# Substitutions in a nanobody directed at a Sphingobium DUF86 protein

The target is a DUF86 domain-containing protein from Sphingobium: MLAEDRDLAYLQTIVLLAERIKAHLDKVTVAQFMDSYDDIDLLSYRLSMVGEYANKLSASFRASHDHMPWIAMIGLRNIVAHEYARVDPGRIWATATDDLAALEQLCRDQIKLREP

The starting binder is a nanobody (VHH): QVQLVETGGGLVQPGGSLRLSCTASGFTVSYFSMHWVRQAPGKGLEWLSSITGLGGEISYADSVKGRFTISRDNAKNTLYLQMNSLQPDDTAVYFCAREQSYLRGPPSLYWGQGTQVTVSS

The predicted pose of the binder on its target:
């Protein structure tokens, strides 16, 4: 099976993660988030998994959408997995609230093109 | 809108002191790592000090340790740099900065407009 044949499942997983992130953010204020290691860890984990699934997308898919910050997304997974003490909760919050929507929309649009 | 406004620069004699302020709007200073950097005439940017959002850990460049103190006032949403024992080579434009989100490419900083510090007799 070609790597492109699996892209649909990875796009769907990124959308699922984005939806769970939005549902989480709807339940907490930024002040509550900053005082809660559990909320910080959960958001960090879900964002890192967005990066993991961005890495699983085919090279041809990423090349055809090179306006997206793929290297930064993959790098975020590595920070959370290997450099947990350097995770900045304010940057995690800003990533989710300010920048995730563009990736989510790309994934939704591409799913639409692949589903009959 | 994220905005950072530096104030408190000016002309000071060698050995003198200044306190710089960085007032933030559009975000809460205590939730982010914040930095002071400077740019001397004809030079690149020099990192001076940071305070982390989580835990409030403070670090300094060797060139300013013992002379400069970073602090913040959460009620005023303001970052400070207390500068003592100033020398002519401290002459620069001073900026405060915040890291952008992880999905912005490097360098990933929001900047203020800067405030001029001139150390001259």
């Amino acid at each position: 099976m070609l790597a492109e044949d699996r892209d649909l499942a990875y796009l769907q997983t990124i959308v699922l993660l984005a939806e769970r992130i939005k549902a989480h953010l709807d339940k907490v204020t930024v002040a509550q988030f900053m005082d809660s290691y559990d909320d910080i860890d959960l958001l960090s984990y879900r964002l890192s998994m967005v990066g993991e699934y961005a890495n699983k997308l085919s090279a041809s898919f990423r090349a055809s959408h090179d306006h997206m910050p793929w290297i930064a997304m993959i790098g975020l997974r590595n920070i959370v997995a290997h450099e947990y003490a350097r995770v900045d909760p304010g940057r995690i919050w800003a990533t989710a609230t300010d920048d995730l929507a563009a990736l989510e929309q790309l994934c939704r649009d591409q799913i639409k093109l692949r589903e009959p | 809108q994220v905005q950072l406004v530096e104030t408190g620069g000016g002309l000071v004699q060698p050995g003198g002191s200044l306190r710089l302020s960085c007032t933030a709007s559009g975000f809460t200073v205590s939730y982010f790592s914040m930095h002071w950097v400077r740019q001397a005439p004809g030079k690149g940017l020099e990192w001076l000090s940071s305070i982390t959002g989580l835990g409030g850990e403070i670090s300094y460049a060797d060139s300013v340790k013992g002379r400069f103190t970073i602090s913040r006032d959460n009620a005023k949403n303001t970052l400070y740099l207390q500068m003592n024992s100033l020398q002519p080579d401290d002459t620069a434009v001073y900026f405060c900065a915040r890291e952008q989100s992880y999905l912005r490419g490097p360098p990933s900083l929001y900047w203020g407009q800067g405030t001029q510090v001139t150390v001259s007799s």

The site is mostly helical, with a loop carrying target D88. The binder's CDR1 lies against target V30, A31, M34, D88 and G90, and CDR2 meets target Y37 and P89. CDR3 covers target M73, L76, I79 and the helical face from R91 to D99.

All structures and binding effects are computational estimates, untested by experiment. Numbering is sequential along each chain and follows no antibody scheme. Each variant of the binder is built on and compared with the reference, the best design so far.

## S101Y and L103V

In CDR3, S101 touches target A94 and T95 and hydrogen-bonds to D99, while L103 rests on target M73, T95 and D99. Together the substitutions give a predicted loss. No reliable pose emerges, so neither crowding at 101 nor reduced packing at 103 can be singled out.

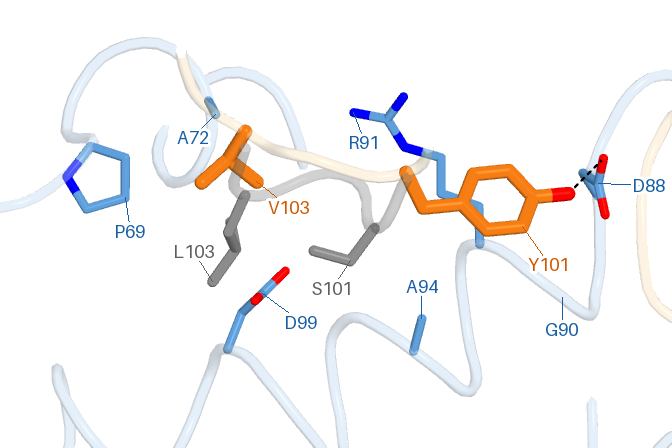
S101Y and L103V near target A94 and D99, with old side chains gray, new ones orange and target residues blue. These views use one predicted model apiece and draw its polar contacts as dashes; only those that persist from model to model count as bonds in the text.

## S33F

S33 in CDR1 hydrogen-bonds to target D88. Phenylalanine brings a large predicted gain, and this variant becomes the reference. F33 lies against target R86, V87 and D88, with a backbone hydrogen bond to D88, and binder F32 now reaches target R91. The ring probably covers surface that serine leaves exposed.

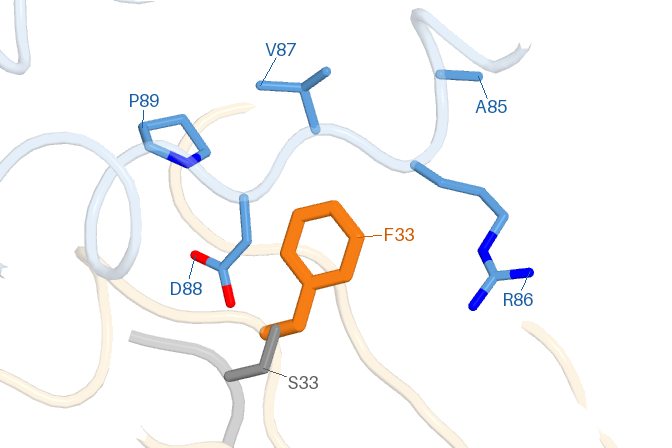
S33F beside target R86, V87 and D88.

## F33A and L54Y

F33 covers target R86 through D88, and L54 in CDR2 now touches target M34 and P89. The double variant is predicted to bind much more weakly. A33 keeps only the backbone hydrogen bond, while Y54 meets target Y37 and P89. Lost ring packing is a plausible cause, although Y54 may contribute.

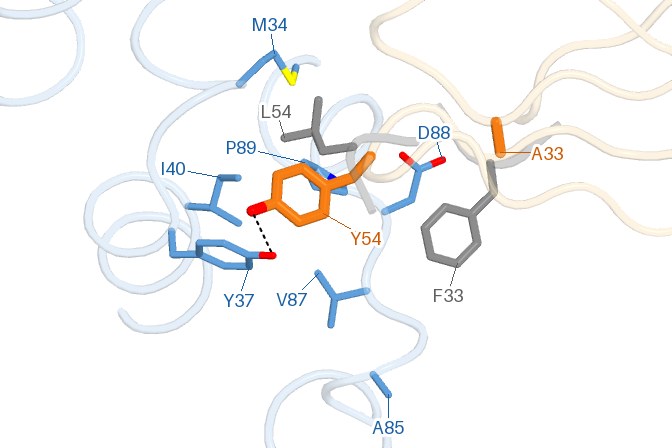
F33A and L54Y with target Y37, V87, D88 and P89.

## F32Y

F32 in CDR1 sits against target G90 and R91. Adding a hydroxyl is predicted to destabilize the complex greatly. The binder cannot be placed with confidence, perhaps because this spot fits phenylalanine too closely to accept an extra polar group.

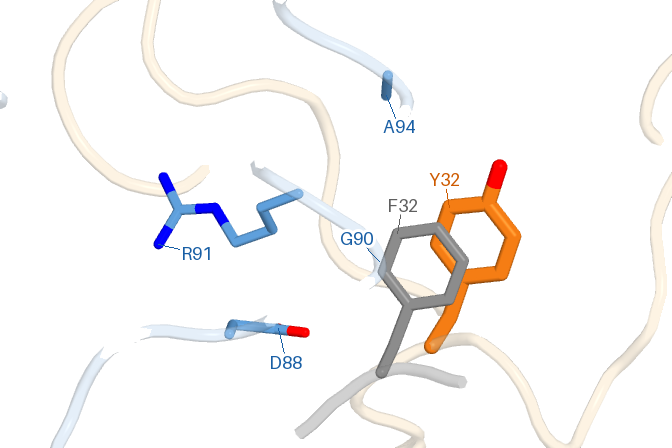
F32Y near target G90 and R91.

## F33M

Methionine replaces the ring lying on target R86, V87 and D88. The predicted effect is negative. M33 retains the backbone hydrogen bond without the packing, suggesting that a flexible hydrophobic chain cannot stand in for a flat ring.

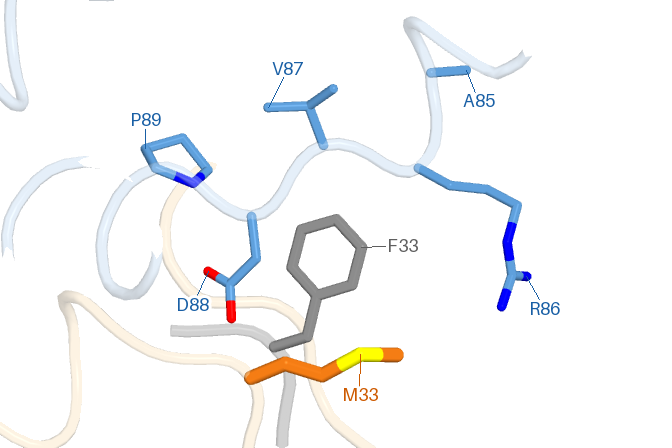
F33M alongside target R86, V87 and D88.

## F33K and Y102E

F33 contacts target R86 through D88. Y102 in CDR3 nestles among target L76, I79, R91 and I92, with hydrogen bonds to D88 and T95. With both positions charged, the variant is far less likely to bind, by the model. Its pose is uncertain; burying charge in place of rings is probably costly, but the two effects cannot be separated.

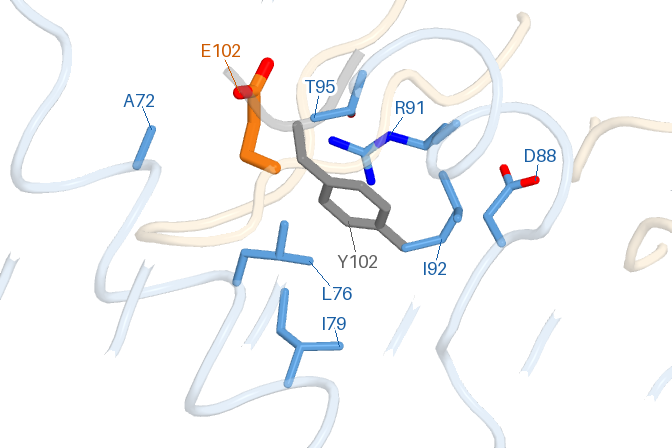
Y102E, overlaid on the reference pose, among target L76, I79, R91 and I92.

## L54A

Alanine shortens the side chain touching target M34 and P89. Predicted binding is essentially unchanged, and the reference stays. A54 makes no persistent contact and binder F33 loses target V87, so leucine's packing seems to contribute little.

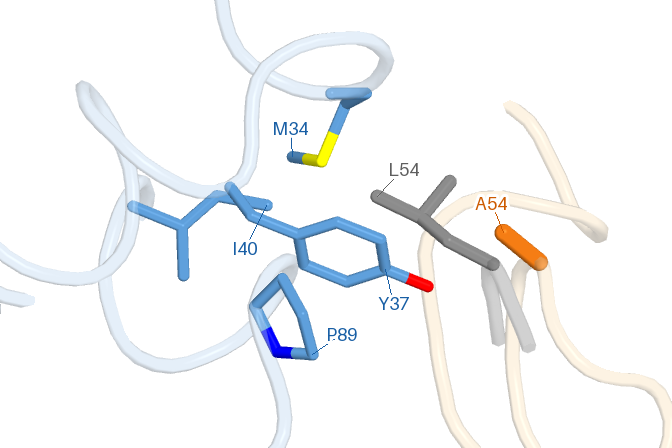
L54A near target M34, Y37 and P89.

## E99Y

E99 in CDR3 forms a salt bridge with target R91, while lying near the like-charged target D88. Tyrosine causes a large predicted loss. No dependable pose remains, suggesting that the salt bridge, or glutamate's fit, outweighs the nearby repulsion.

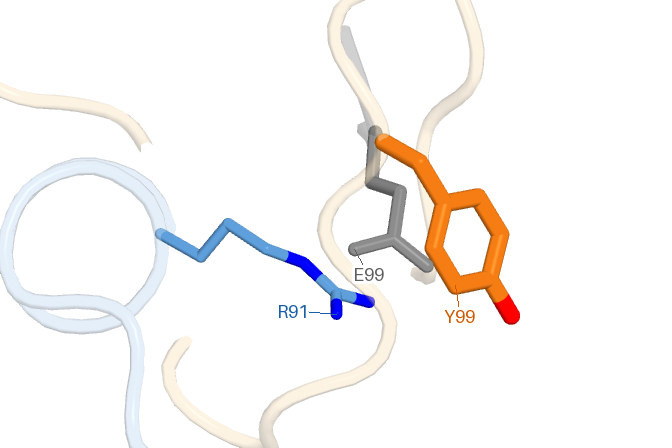
E99Y, overlaid on the reference pose, beside target R91.

## F32I

Isoleucine replaces the ring against target G90 and R91. The predicted effect is strongly negative, and the pose is unresolved. Since tyrosine also fares poorly, this position appears to need phenylalanine's particular shape as well as its hydrophobicity.

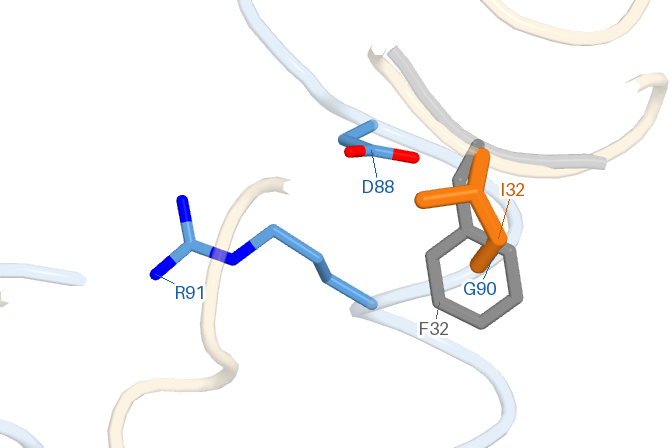
F32I, overlaid on the reference pose, near target G90 and R91.

## L54D

Aspartate replaces the leucine beside target M34 and P89. The variant is predicted to bind more tightly and becomes the reference. D54 hydrogen-bonds to target Y37, whose hydroxyl may offer a more useful interaction than the dispensable leucine packing.

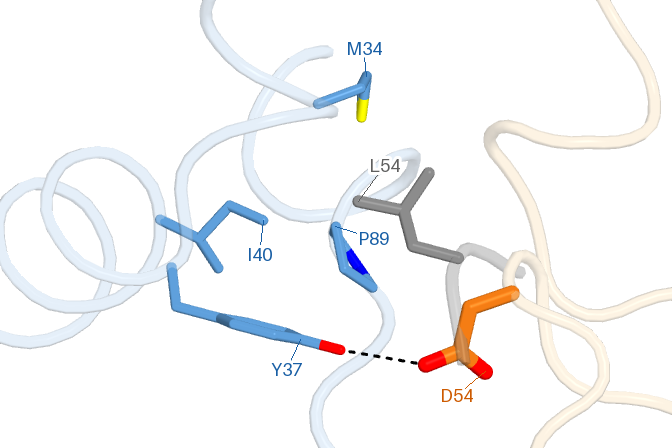
L54D with target M34, Y37 and P89.

## D54G and S101D

D54 bonds to target Y37, while S101 touches target A94 and T95 and bonds to D99. The pair of substitutions gives a large predicted loss, with no trustworthy pose. Repulsion between binder D101 and target D99 is plausible, though glycine also removes the group that bonds to target Y37.

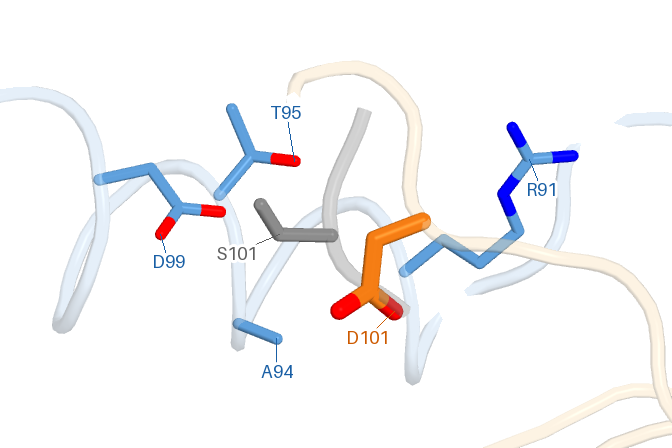
S101D near target A94, T95 and D99.

## L103F and G105P

In CDR3, L103 touches target A72, M73, T95 and D99, whereas G105 has no lasting contact. These substitutions are predicted to stabilize the complex, and both enter the reference. F103 leaves target A72 but adds L47, V50 and L76, and binder Y102 gains packing against target T95. P105 only grazes target P69. Fuller hydrophobic packing and a stiffer loop could each contribute.

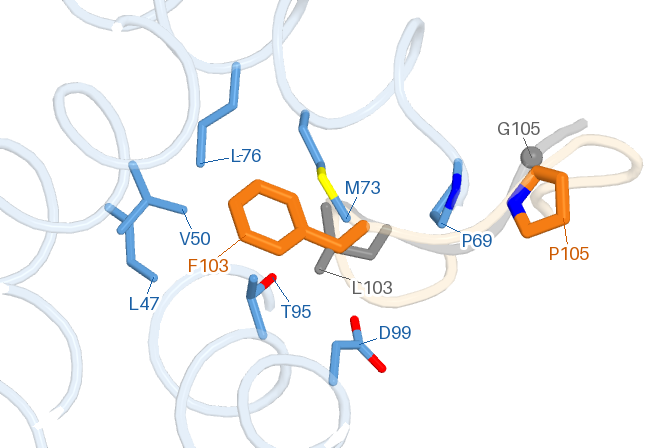
L103F and G105P with target L47, V50, P69, M73 and L76.

## F33S

Serine returns in place of the ring covering target R86 through D88. This variant is predicted to bind far more weakly. S33 scarcely reaches target D88, binder D54 loses its bond to target Y37, and binder Y102 loses packing against target T95. The ring may therefore help seat all three loops.

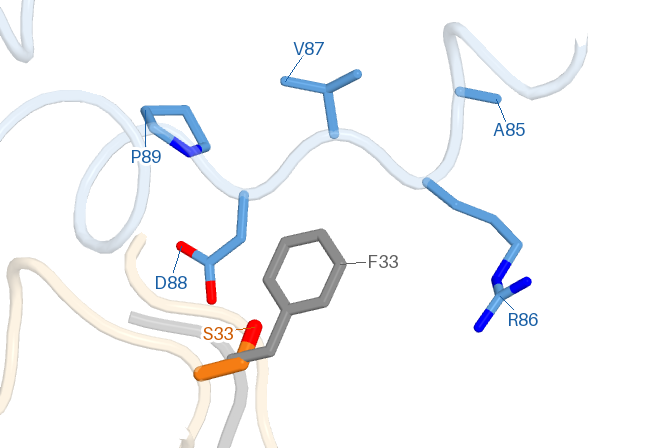
F33S beside target R86, V87 and D88.

## Q100R

Q100 in CDR3 hydrogen-bonds to target R91 through its backbone. The predicted effect of arginine is neutral, and it is not carried forward. The bond persists, presumably because it does not depend on the side chain.

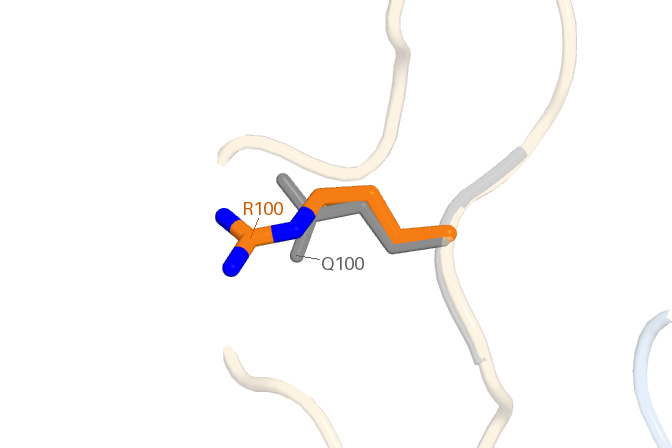
Q100R, with no target residue close enough to draw.

## F103H

F103 contacts target L47, V50, M73, L76, T95 and D99. Histidine makes binding much less likely, by the model. No convincing pose is found; a smaller, polar ring probably suits these largely hydrophobic surroundings poorly.

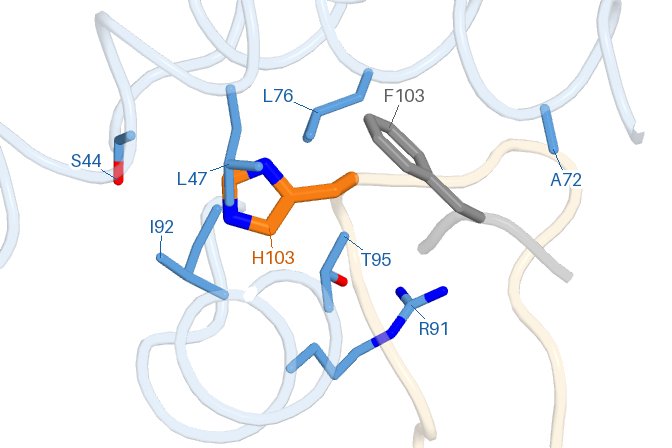
F103H, overlaid on the reference pose, near target L47, L76 and T95.

## D54L and Q100R

D54 bonds to target Y37, and the Q100 backbone to target R91. Changing both leaves predicted binding about level, so the reference stands. L54 touches target M34, Y37 and P89, binder R100 keeps the backbone bond, and binder F33 loses target V87. These contacts do not clearly explain why aspartate's earlier advantage is absent here.

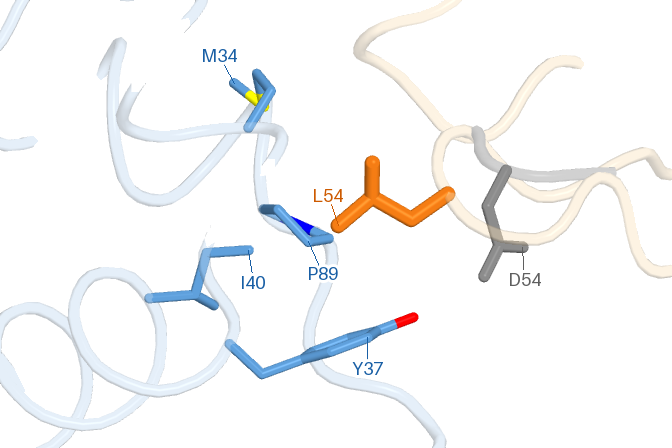
D54L near target M34, Y37 and P89.

## F103T

Threonine replaces the ring that reaches target L47, V50 and L76. The result is a large predicted loss. T103 touches target P69, M73 and D99 and hydrogen-bonds to the last, which apparently cannot compensate for the lost hydrophobic packing.

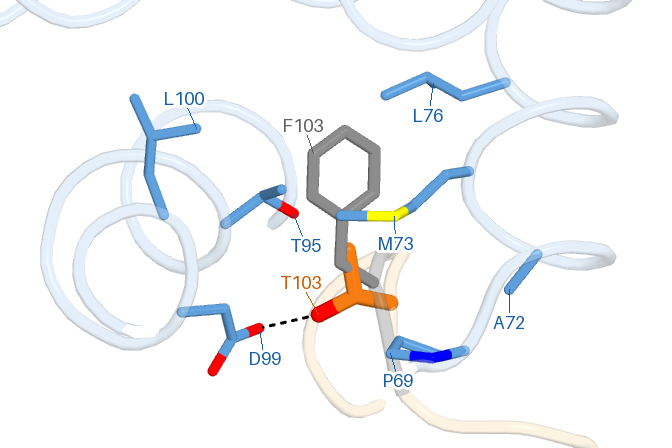
F103T with target P69, M73 and D99.

## R104S

R104 in CDR3 lies against target D99 and forms a salt bridge with it. Serine produces no appreciable predicted change, and the reference is retained. S104 only brushes target P69, A72 and D99. The bridge seems to add little, possibly because water competes for both charges.

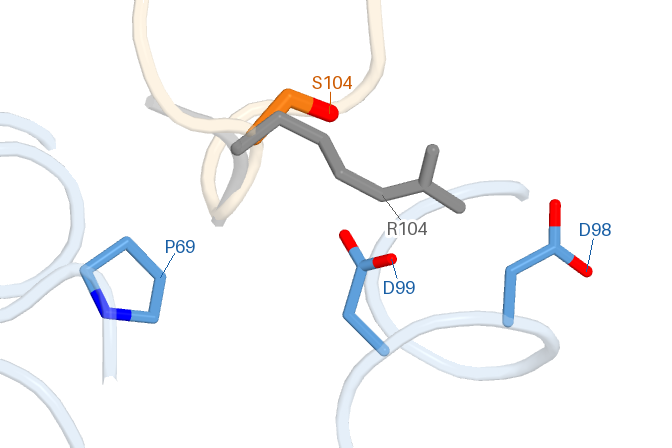
R104S near target P69, D98 and D99.

## The design with S33F, L54D, L103F and G105P

The best design overall has this sequence: QVQLVETGGGLVQPGGSLRLSCTASGFTVSYFFMHWVRQAPGKGLEWLSSITGDGGEISYADSVKGRFTISRDNAKNTLYLQMNSLQPDDTAVYFCAREQSYFRPPPSLYWGQGTQVTVSS

Its interface is modelled with confidence, and it shows a large predicted gain over the start.

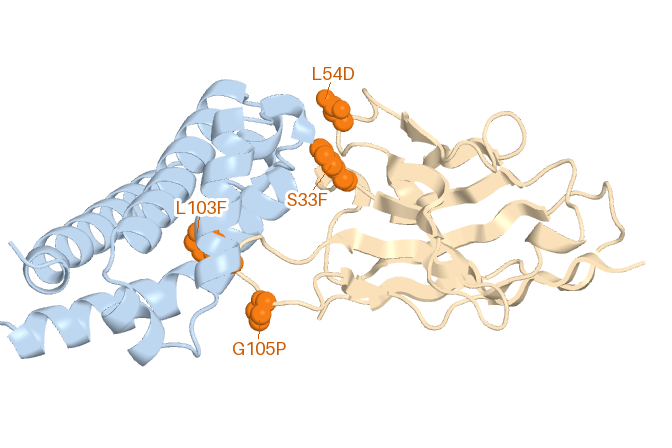
The whole final complex, with the target pale blue, the binder pale orange and side chains that differ from the start as orange spheres.

The predictions favor phenylalanine at three binder positions: 32 against target G90 and R91, 33 over target R86 through D88, and 103 among target L47, V50, M73 and L76. P105 accompanies F103, but its own contribution is unknown. Binder Y102 combines packing with hydrogen bonds, and the small S101 bonds to target D99. Both appear worth keeping, although each is changed only alongside another residue. Binder Y31 also contacts the target but is never varied.

Among the charged binder residues, the model favors E99 opposite target R91 and, less consistently, D54 beside target Y37. Binder position 100 tolerates arginine, and 104 tolerates serine. The predictions argue against smaller or more polar replacements for the three phenylalanines, against tyrosine at 99 and, more tentatively, against acidic side chains at 101 and 102.